Ranking nanobody variants against a Sel1 repeat-containing protein

The target is a Sel1 repeat-containing protein, and the binder is a nanobody.

Target sequence: MNRTGRTLALGCLLLLHPLLANAGGNSLLIPAVGRCTLNTQPDNLPAALSACQQAAQGGDAQAQYELGQFYYDGKSTPRDLTQALNYFEQASLQGHAQAQYQLGLMFFRGEGVQANNIQAYIVLKMAAVNGSEDALDQADEVSGQMKKEDLEVATQVLGQIFRKYLLELQTAEGRTPFAPFPDSAKP

Starting nanobody: EVQLLESGGGEVQPGGSLRLSCAASGFTVGIPSMSWYRQAPGKQREWVSTILADRITAYAESVKGRFTISRDNAKNTLYLQMSSLRAEDTAVYYCAKLRRIAIVSPSEDDYDYWGQGTLVTVKP

Predicted complex (target, then binder):
């Protein structure tokens, strides 16, 4: 199936800007609402959660990832895999490597979504390209459980992803394709 | 209010070609991933092809090289161009819209809307 795009599928793919991408923007400079941190005291949690949600709504990939983890862990709120999946997906479409890694694990394990090894493999390979060191070994584990036909589908998709990434590097266009695709670019 | 309406099916000789259309309403075809499935008589429905938003495509091995998925955003329509048709391609063909935007070869549970289907018959 898909690969990584958001309303435009190519999102994770064009996240071929992984080496220079600032996942979550440059929050050291000017945070959109305030620094998103959910590791805080219980009485401050409602305010921290509100700040993270506002930053995530504004497109802050790190905030989206933090909210994904918040709902995935279930430590400070009841576990909500649907919300976790949605937030990891949002961050993944912006090339956030750790979010892509978690999303890949959720597809591999069937957490909040039907297990899907093709999707898991593709997203994990993109996480590795975007800097997740653990994702490559995890992708190898997933591929070892895939039928040959499924691996060939994943390879069809990855080949297209890598070709677009290589072309962008060769032209030095520097485009940040974490957002929607250019001709359907409506986040 | 989402609707998907397939057309273009019919009878064809082996080696022939058909183009299936899936007219969409209630959403913009170019945004979600969309797929074609088929169901032969007495068989389970099987995945045929998916197109992602950036025109990245994936095909089942049995149709790779013979079928081409595409979309026309101005007409809000998904297409499946089929060529070199074989008797085993005889099936009802369905288009489907994914619930999530980034799934390649999903399970049937990943789709929130399906068309009614259009019959393709390839004569023996």
């Amino acid at each position: 199936m898909n690969r990584t795009g958001r309303t435009l599928a190519l999102g994770c793919l064009l996240l071929l800007h992984p080496l220079l991408a600032n996942a979550g923007g440059n929050s050291l400079l000017i945070p959109a609402v305030g620094r998103c941190t959910l590791n805080t005291q219980p009485d401050n949690l409602p305010a921290a959660l509100s700040a993270c949600q506002q930053a995530a709504q504004g497109g802050d990939a790190q905030a989206q990832y933090e909210l994904g983890q918040f709902y995935y862990d279930g430590k400070s709120t009841p576990r909500d895999l649907t919300q976790a999946l949605n937030y990891f997906e949002q961050a993944s479409l912006q090339g956030h490597a750790q979010a892509q890694y978690q999303l890949g694990l959720m597809f591999f394990r069937g957490e909040g979504v039907q297990a899907n090894n093709i999707q898991a493999y593709i997203v994990l390979k993109m996480a590795a390209v975007n800097g997740s060191e653990d994702a490559l070994d995890q992708a190898d584990e997933v591929s070892g459980q895939m039928k040959k036909e499924d691996l060939e589908v994943a390879t069809q998709v990855l080949g297209q992803i890598f070709r677009k990434y290589l072309l962008e590097l060769q032209t030095a266009e520097g485009r940040t394709p974490f957002a929607p695709f250019p001709d359907s670019a409506k986040p | 209010e989402v609707q998907l309406l397939e057309s273009g099916g019919g009878e064809v000789q082996p080696g022939g070609s058909l183009r299936l259309s899936c007219a969409a309403s209630g959403f913009t075809v170019g945004i979600p991933s969309m797929s074609w499935y088929r169901q032969a008589p007495g068989k389970q429905r099987e995945w045929v092809s998916t197109i992602l938003a950036d025109r990245i495509t994936a095909y089942a091995e049995s149709v790779k090289g013979r079928f081409t998925i595409s979309r026309d955003n101005a007409k809000n329509t998904l297409y499946l161009q089929m060529s070199s048709l074989r008797a085993e391609d005889t099936a009802v063909y369905y288009c489907a819209k994914l619930r999530r935007i980034a799934i390649v070869s999903p399970s049937e549970d990943d789709y929130d809307y399906w068309g009614q289907g259009t019959l393709v018959t390839v004569k023996p």

The site is mostly helical, taking in target L85 to E89, F107, I118 to I122 and E149 to K164, along with loops around N116 and F181. All structures and outcomes here are computed predictions, with no experimental measurement behind them. Each step edits the running best nanobody, and edits carry forward only where stated.

Step 1. The edit V104→W, in CDR3, is predicted to underperform the running best. Valine rests against target I118, I122 and V157, and its backbone hydrogen-bonds to target Q119. With tryptophan, no reliable binding arrangement emerges, which suggests the ring is too bulky for this hydrophobic patch.

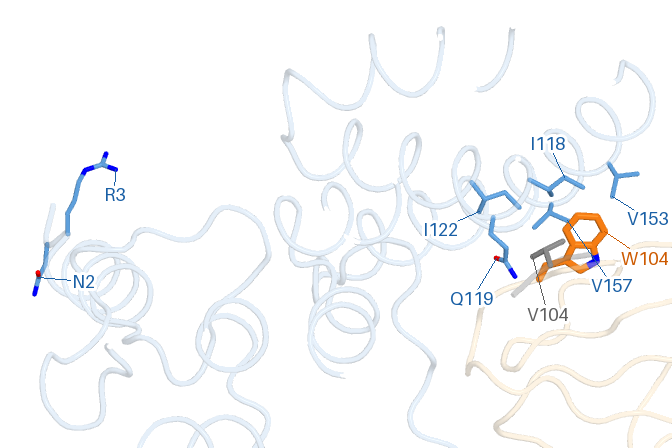
V104→W near target I118, Q119, I122 and V157, with the old side chain gray, the new one orange and target residues blue. Only one of the repeated predictions is pictured each time, with dashes for its possible hydrogen bonds; some don't hold up in repeat predictions, and the text doesn't count them.

Step 2. If we introduce G30→Q in CDR1, predicted binding holds about steady. The nanobody shifts on the target, but neither residue makes a lasting contact, so the added amide appears to have no partner.

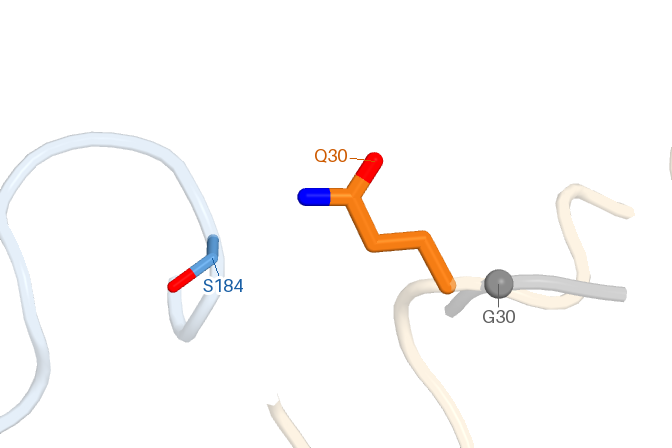
G30→Q with target S184.

Step 3. Let's talk about I101→R with I103→V, both in CDR3. The pair badly hurts predicted binding. Binder I101 lies against target L93, and binder I103 against target F107 and Q119. The variant cannot be placed with confidence, and the effects of adding charge and trimming a side chain cannot be separated here.

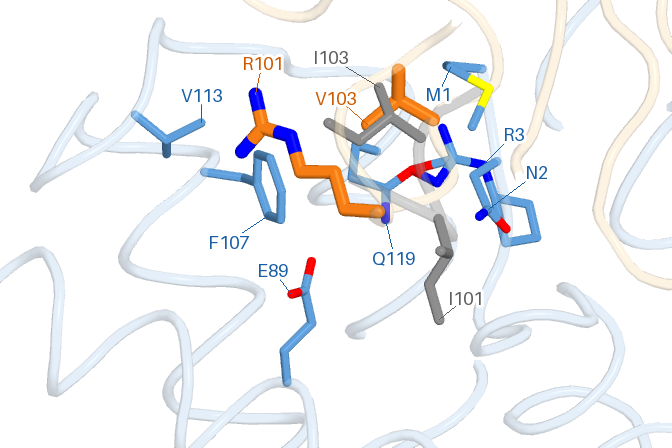
I101→R and I103→V laid onto the earlier pose, with target E89, F107 and Q119.

Step 4. In terms of predicted binding, A102→H with D109→E is a large improvement over the running best. Histidine keeps alanine's backbone hydrogen bond to target Q119 and trades target R3 and T4 for packing against L93 and F181. The longer glutamate settles against target Q114, which aspartate only grazes. As the pose shifts, binder P106 gains target I118, binder I101 leaves target L93, and binder V104 leaves target I122 and V157. Either CDR3 edit could be responsible, and both carry forward.

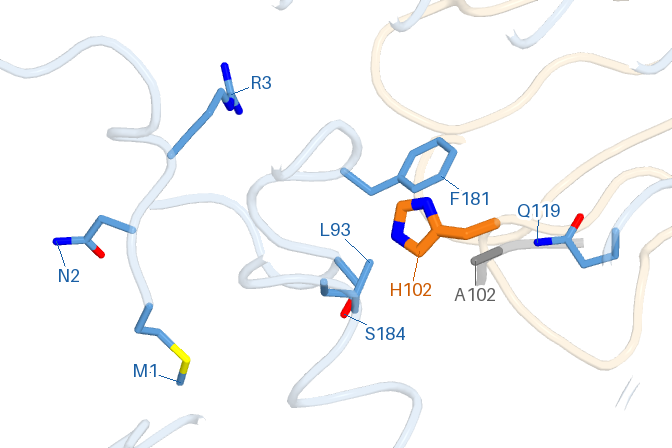
A102→H with target R3, L93, Q119 and F181.

Step 5. For predicted binding, R100→Y in CDR3 is highly detrimental. Arginine touches target L85, hydrogen-bonds to N86 and forms a salt bridge with E89. Tyrosine, in a shifted pose, meets target L85 and V113 but makes neither polar link. Packing alone seems a poor substitute beside an acidic residue.

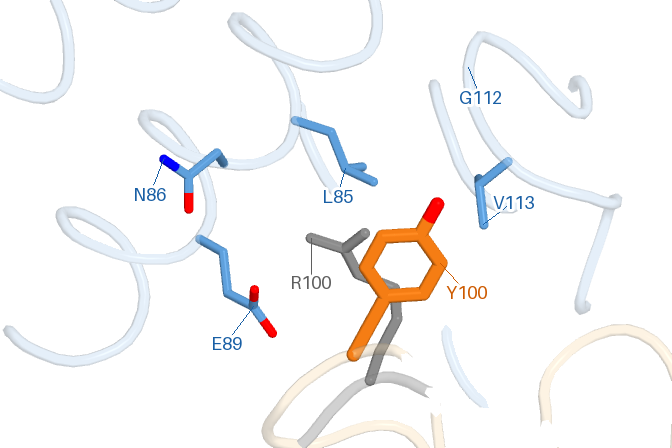
R100→Y with target L85, N86, E89 and V113.

Step 6. The set I31→V and D54→N is predicted to underperform the running best. In CDR1, valine loses a faint touch on target S184. In CDR2, neutral asparagine gives up aspartate's salt bridge with target K164, instead hydrogen-bonding to the backbone of target P180 and leaning on P182. The lost charge is a plausible cause, though it is not isolated.

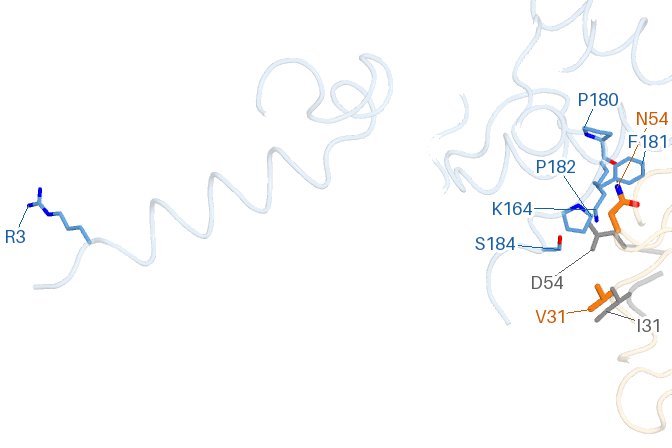
D54→N and I31→V with target K164, P180, P182 and S184.

Step 7. If we introduce I56→S and R100→N, we see much looser modelled binding. In CDR2, serine keeps target Q160 and hydrogen-bonds to K164, but loses the hydrophobic V157 and I161. Asparagine retains none of arginine's contacts. The pose moves and CDR3 rearranges its hydrogen bonds, so the damage could come from either loop.

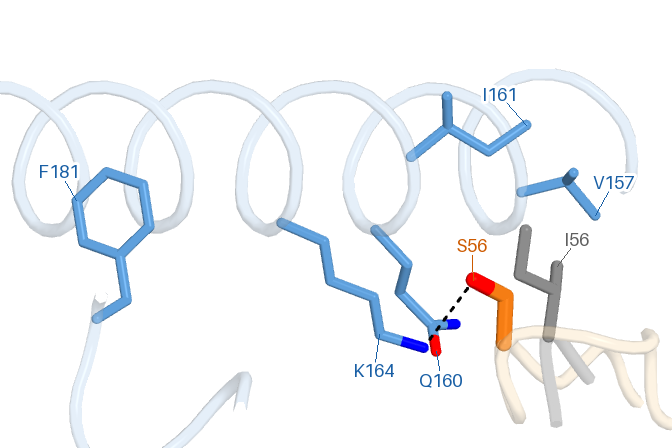
I56→S with target V157, Q160, I161 and K164.

Step 8. Consider L52→K in CDR2. It severely hurts predicted binding. Leucine only brushes target V157, yet lysine leaves the nanobody without a dependable pose. That light contact explains little, though a charge may be costly in such nonpolar surroundings.

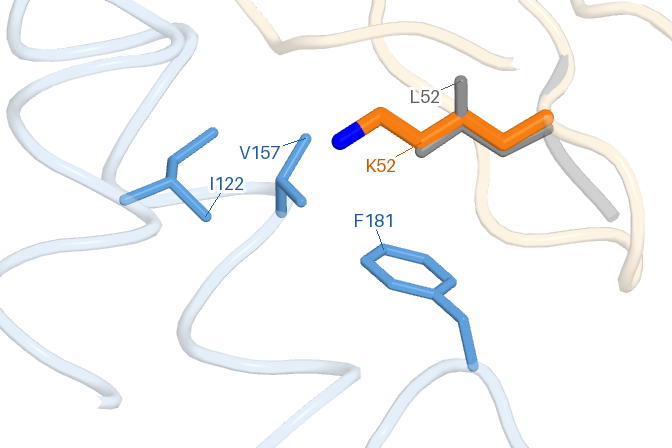
L52→K laid onto the earlier pose, with target I122, V157 and F181.

Step 9. In terms of predicted binding, R55→A with A58→V, both in CDR2, is a long step backward. Binder position 55 skims target Q160 before and after, while the new valine packs more closely on target V153 and V157. Binder V104 regains target V157, but binder D54 loses its salt bridge to target K164. These mixed changes do not clearly explain so large a drop.

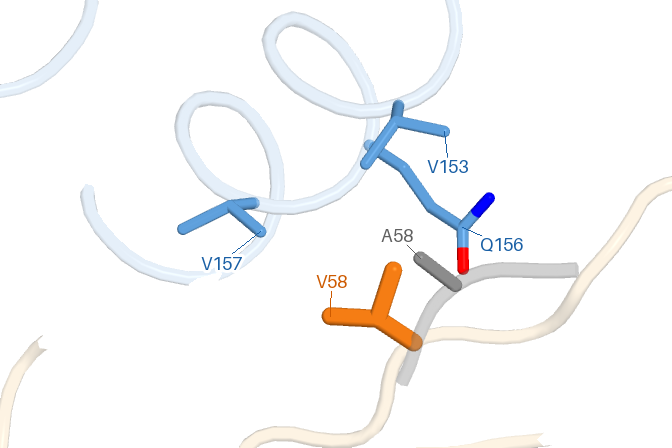
A58→V with target V153, Q156 and V157.

Step 10. For predicted binding, D54→R is detrimental. Arginine still contacts target K164, now with a backbone hydrogen bond, but its salt bridge goes to target E168. Binder I56 also picks up target K164. The new contacts may fail to repay the cost of putting a positive charge beside that lysine.

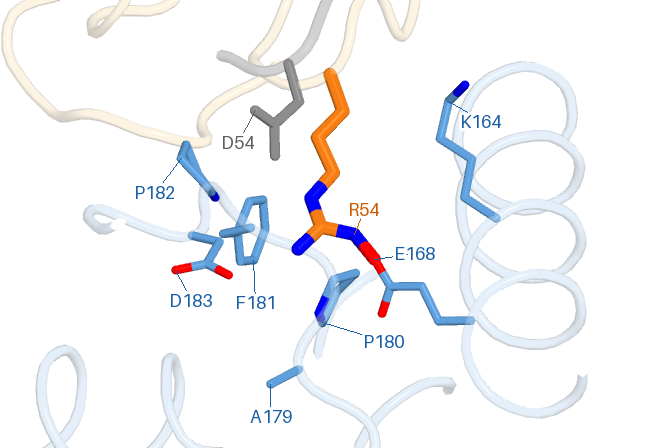
D54→R with target K164, E168 and D183.

Step 11. The edit I101→R, now alone, is predicted to outperform the running best. Isoleucine has no stable contact in this design, whereas arginine just reaches target E89 and S184. Attraction to the acidic E89 may help, but the touch is light, and binder D54 loses its salt bridge, so the explanation is tentative. The edit carries forward.

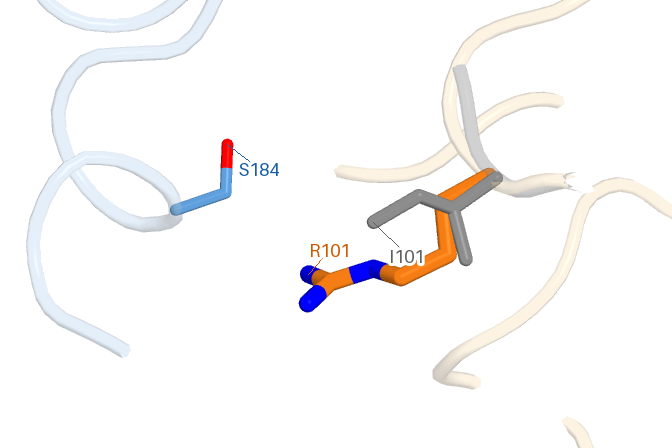
I101→R with target S184.

Step 12. If we introduce D54→I, predicted binding is much looser. Aspartate here makes a backbone hydrogen bond to target K164 and sits near the like-charged target D183. Isoleucine removes that possible repulsion, yet yields no convincing complex. A branched, nonpolar side chain probably suits this charged neighbourhood poorly.

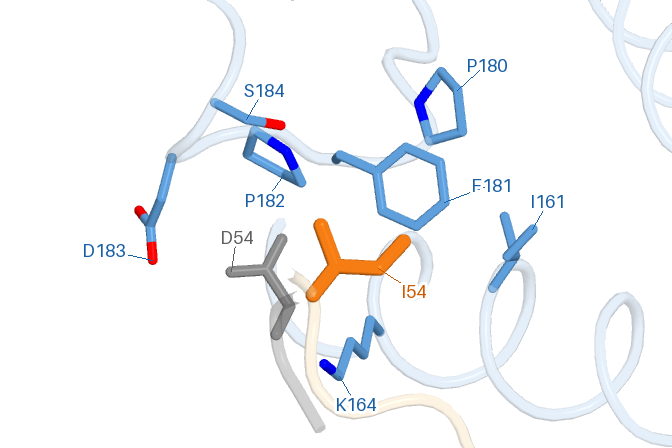
D54→I laid onto the earlier pose, with target K164 and D183.

Step 13. Let's talk about D54→S with T57→Q, in CDR2. Together they greatly hurt predicted binding. The original residues make backbone hydrogen bonds to target K164 and Q160, respectively, and the variant has no reliable placement. This fits a preference for aspartate at binder position 54, although the glutamine may share the blame.

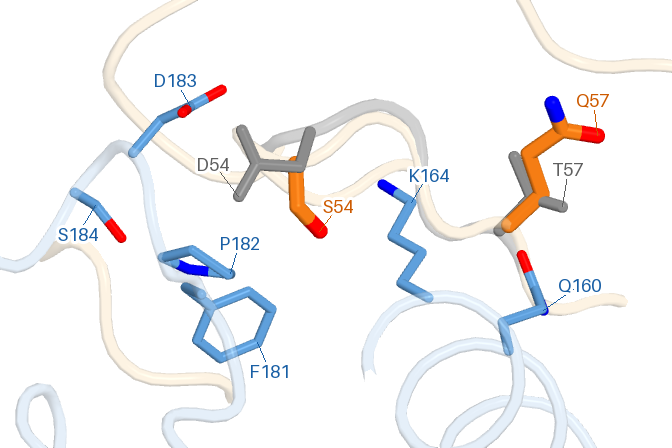
D54→S and T57→Q laid onto the earlier pose, with target Q160 and K164.

Step 14. In terms of computed binding, Y59→L with I103→S is a major setback. Leucine preserves the CDR2 backbone hydrogen bond to target Q156, but serine loses target F107 and scarcely reaches Q119. In the shifted pose, binder I56 gains target I161 and binder R100 loses its hydrogen bond to target N86. Lost hydrophobic packing at binder position 103 is a likely, unproven, cause.

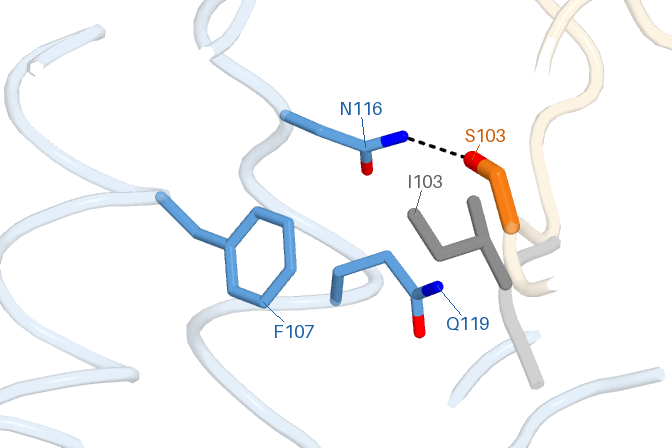
I103→S with target F107, N116 and Q119.

Step 15. For predicted binding, I56→S with I103→T is strongly detrimental. Binder I56 nestles among target V157, Q160, K164 and F181, while binder I103 meets target F107 and Q119. With both made smaller and polar, no trustworthy pose remains, presumably because too much nonpolar surface is gone.

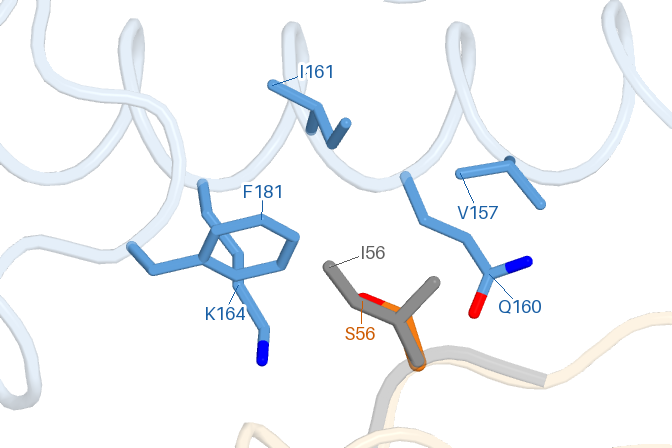
I56→S laid onto the earlier pose, with target V157, Q160, K164 and F181.

Step 16. The set R55→G and I103→V is predicted to roughly match the running best. Glycine gives up only glancing contacts with target Q160 and K164. Valine, still hydrophobic, keeps target F107 and Q119, and binder I56 gains target I161. This variant contains the pair that fares badly in step 3, so its effect appears to depend on the surrounding sequence. Neither new edit is kept.

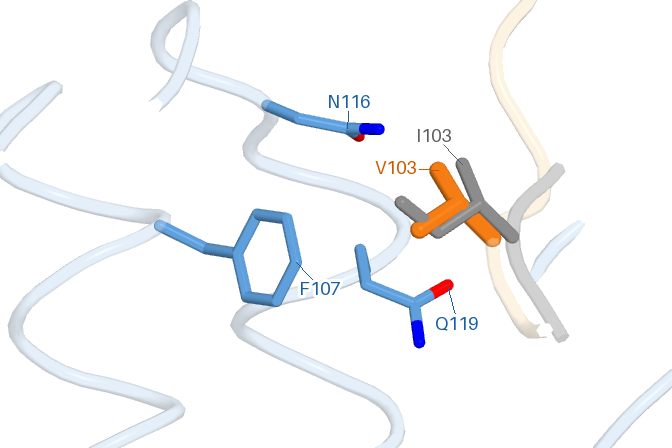
I103→V with target F107, N116 and Q119.

Step 17. If we introduce P106→R in CDR3, we see tighter predicted binding. Proline rests on target I118, whereas arginine extends along target E149 and V153 and forms a salt bridge with D150. Matching this acidic patch plausibly explains the gain. The pose shifts: binder I56, A58 and R101 gain target I161, Q156 and L85, respectively, while binder R100 loses target L85 and E89, and binder K64 loses its salt bridge to target E152. The edit is kept.

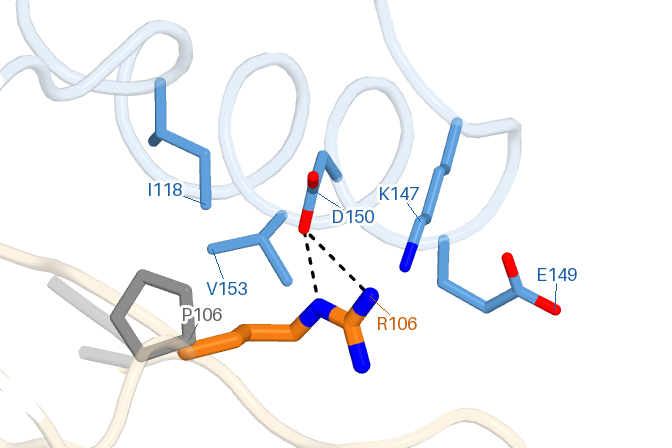
P106→R with target I118, E149, D150 and V153.

The best design overall carries I101→R, A102→H, P106→R and D109→E. Its predicted binding is far better than the starting design's, and its interface is modelled with confidence.

Final nanobody: EVQLLESGGGEVQPGGSLRLSCAASGFTVGIPSMSWYRQAPGKQREWVSTILADRITAYAESVKGRFTISRDNAKNTLYLQMSSLRAEDTAVYYCAKLRRRHIVSRSEEDYDYWGQGTLVTVKP

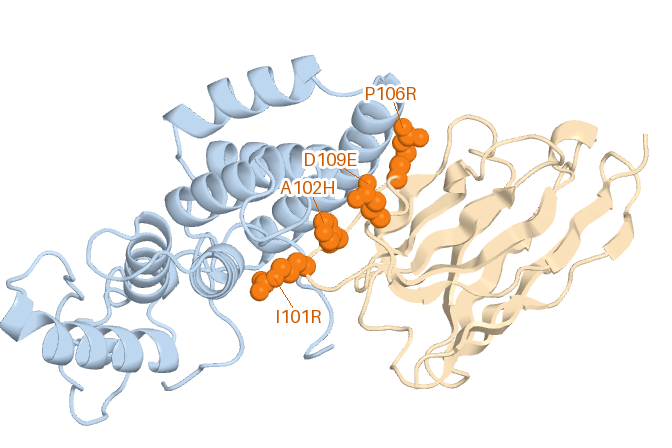
The whole final complex, with the target pale blue, the binder pale orange and side chains that differ from the start as orange spheres.

Against this target, the predictions favor a CDR3 with a compact hydrophobic centre flanked by positive charge. Binder R101 pairs with target E89 and N86, a role earlier held by binder R100, and binder R106 pairs with target D150. Between them, binder position 103 suits isoleucine or, in the right background, valine, and binder V104 fits against target I118. Binder H102, which ends up beside target F107 and N116, and binder E109, on target Q114, are favored as a pair.

In CDR2, the predictions favor aspartate at 54 facing target K164, leucine at 52, and isoleucine at 56 against target V157 and I161, although that isoleucine is only ever changed alongside another residue. Binder T57 and Y59 add backbone hydrogen bonds to target Q160 and Q156. The predictions argue against a bulky ring at binder position 104, lysine at 52, replacing the aspartate at 54, small polar side chains at 56 and 103, and leaving target E89 without a positive partner.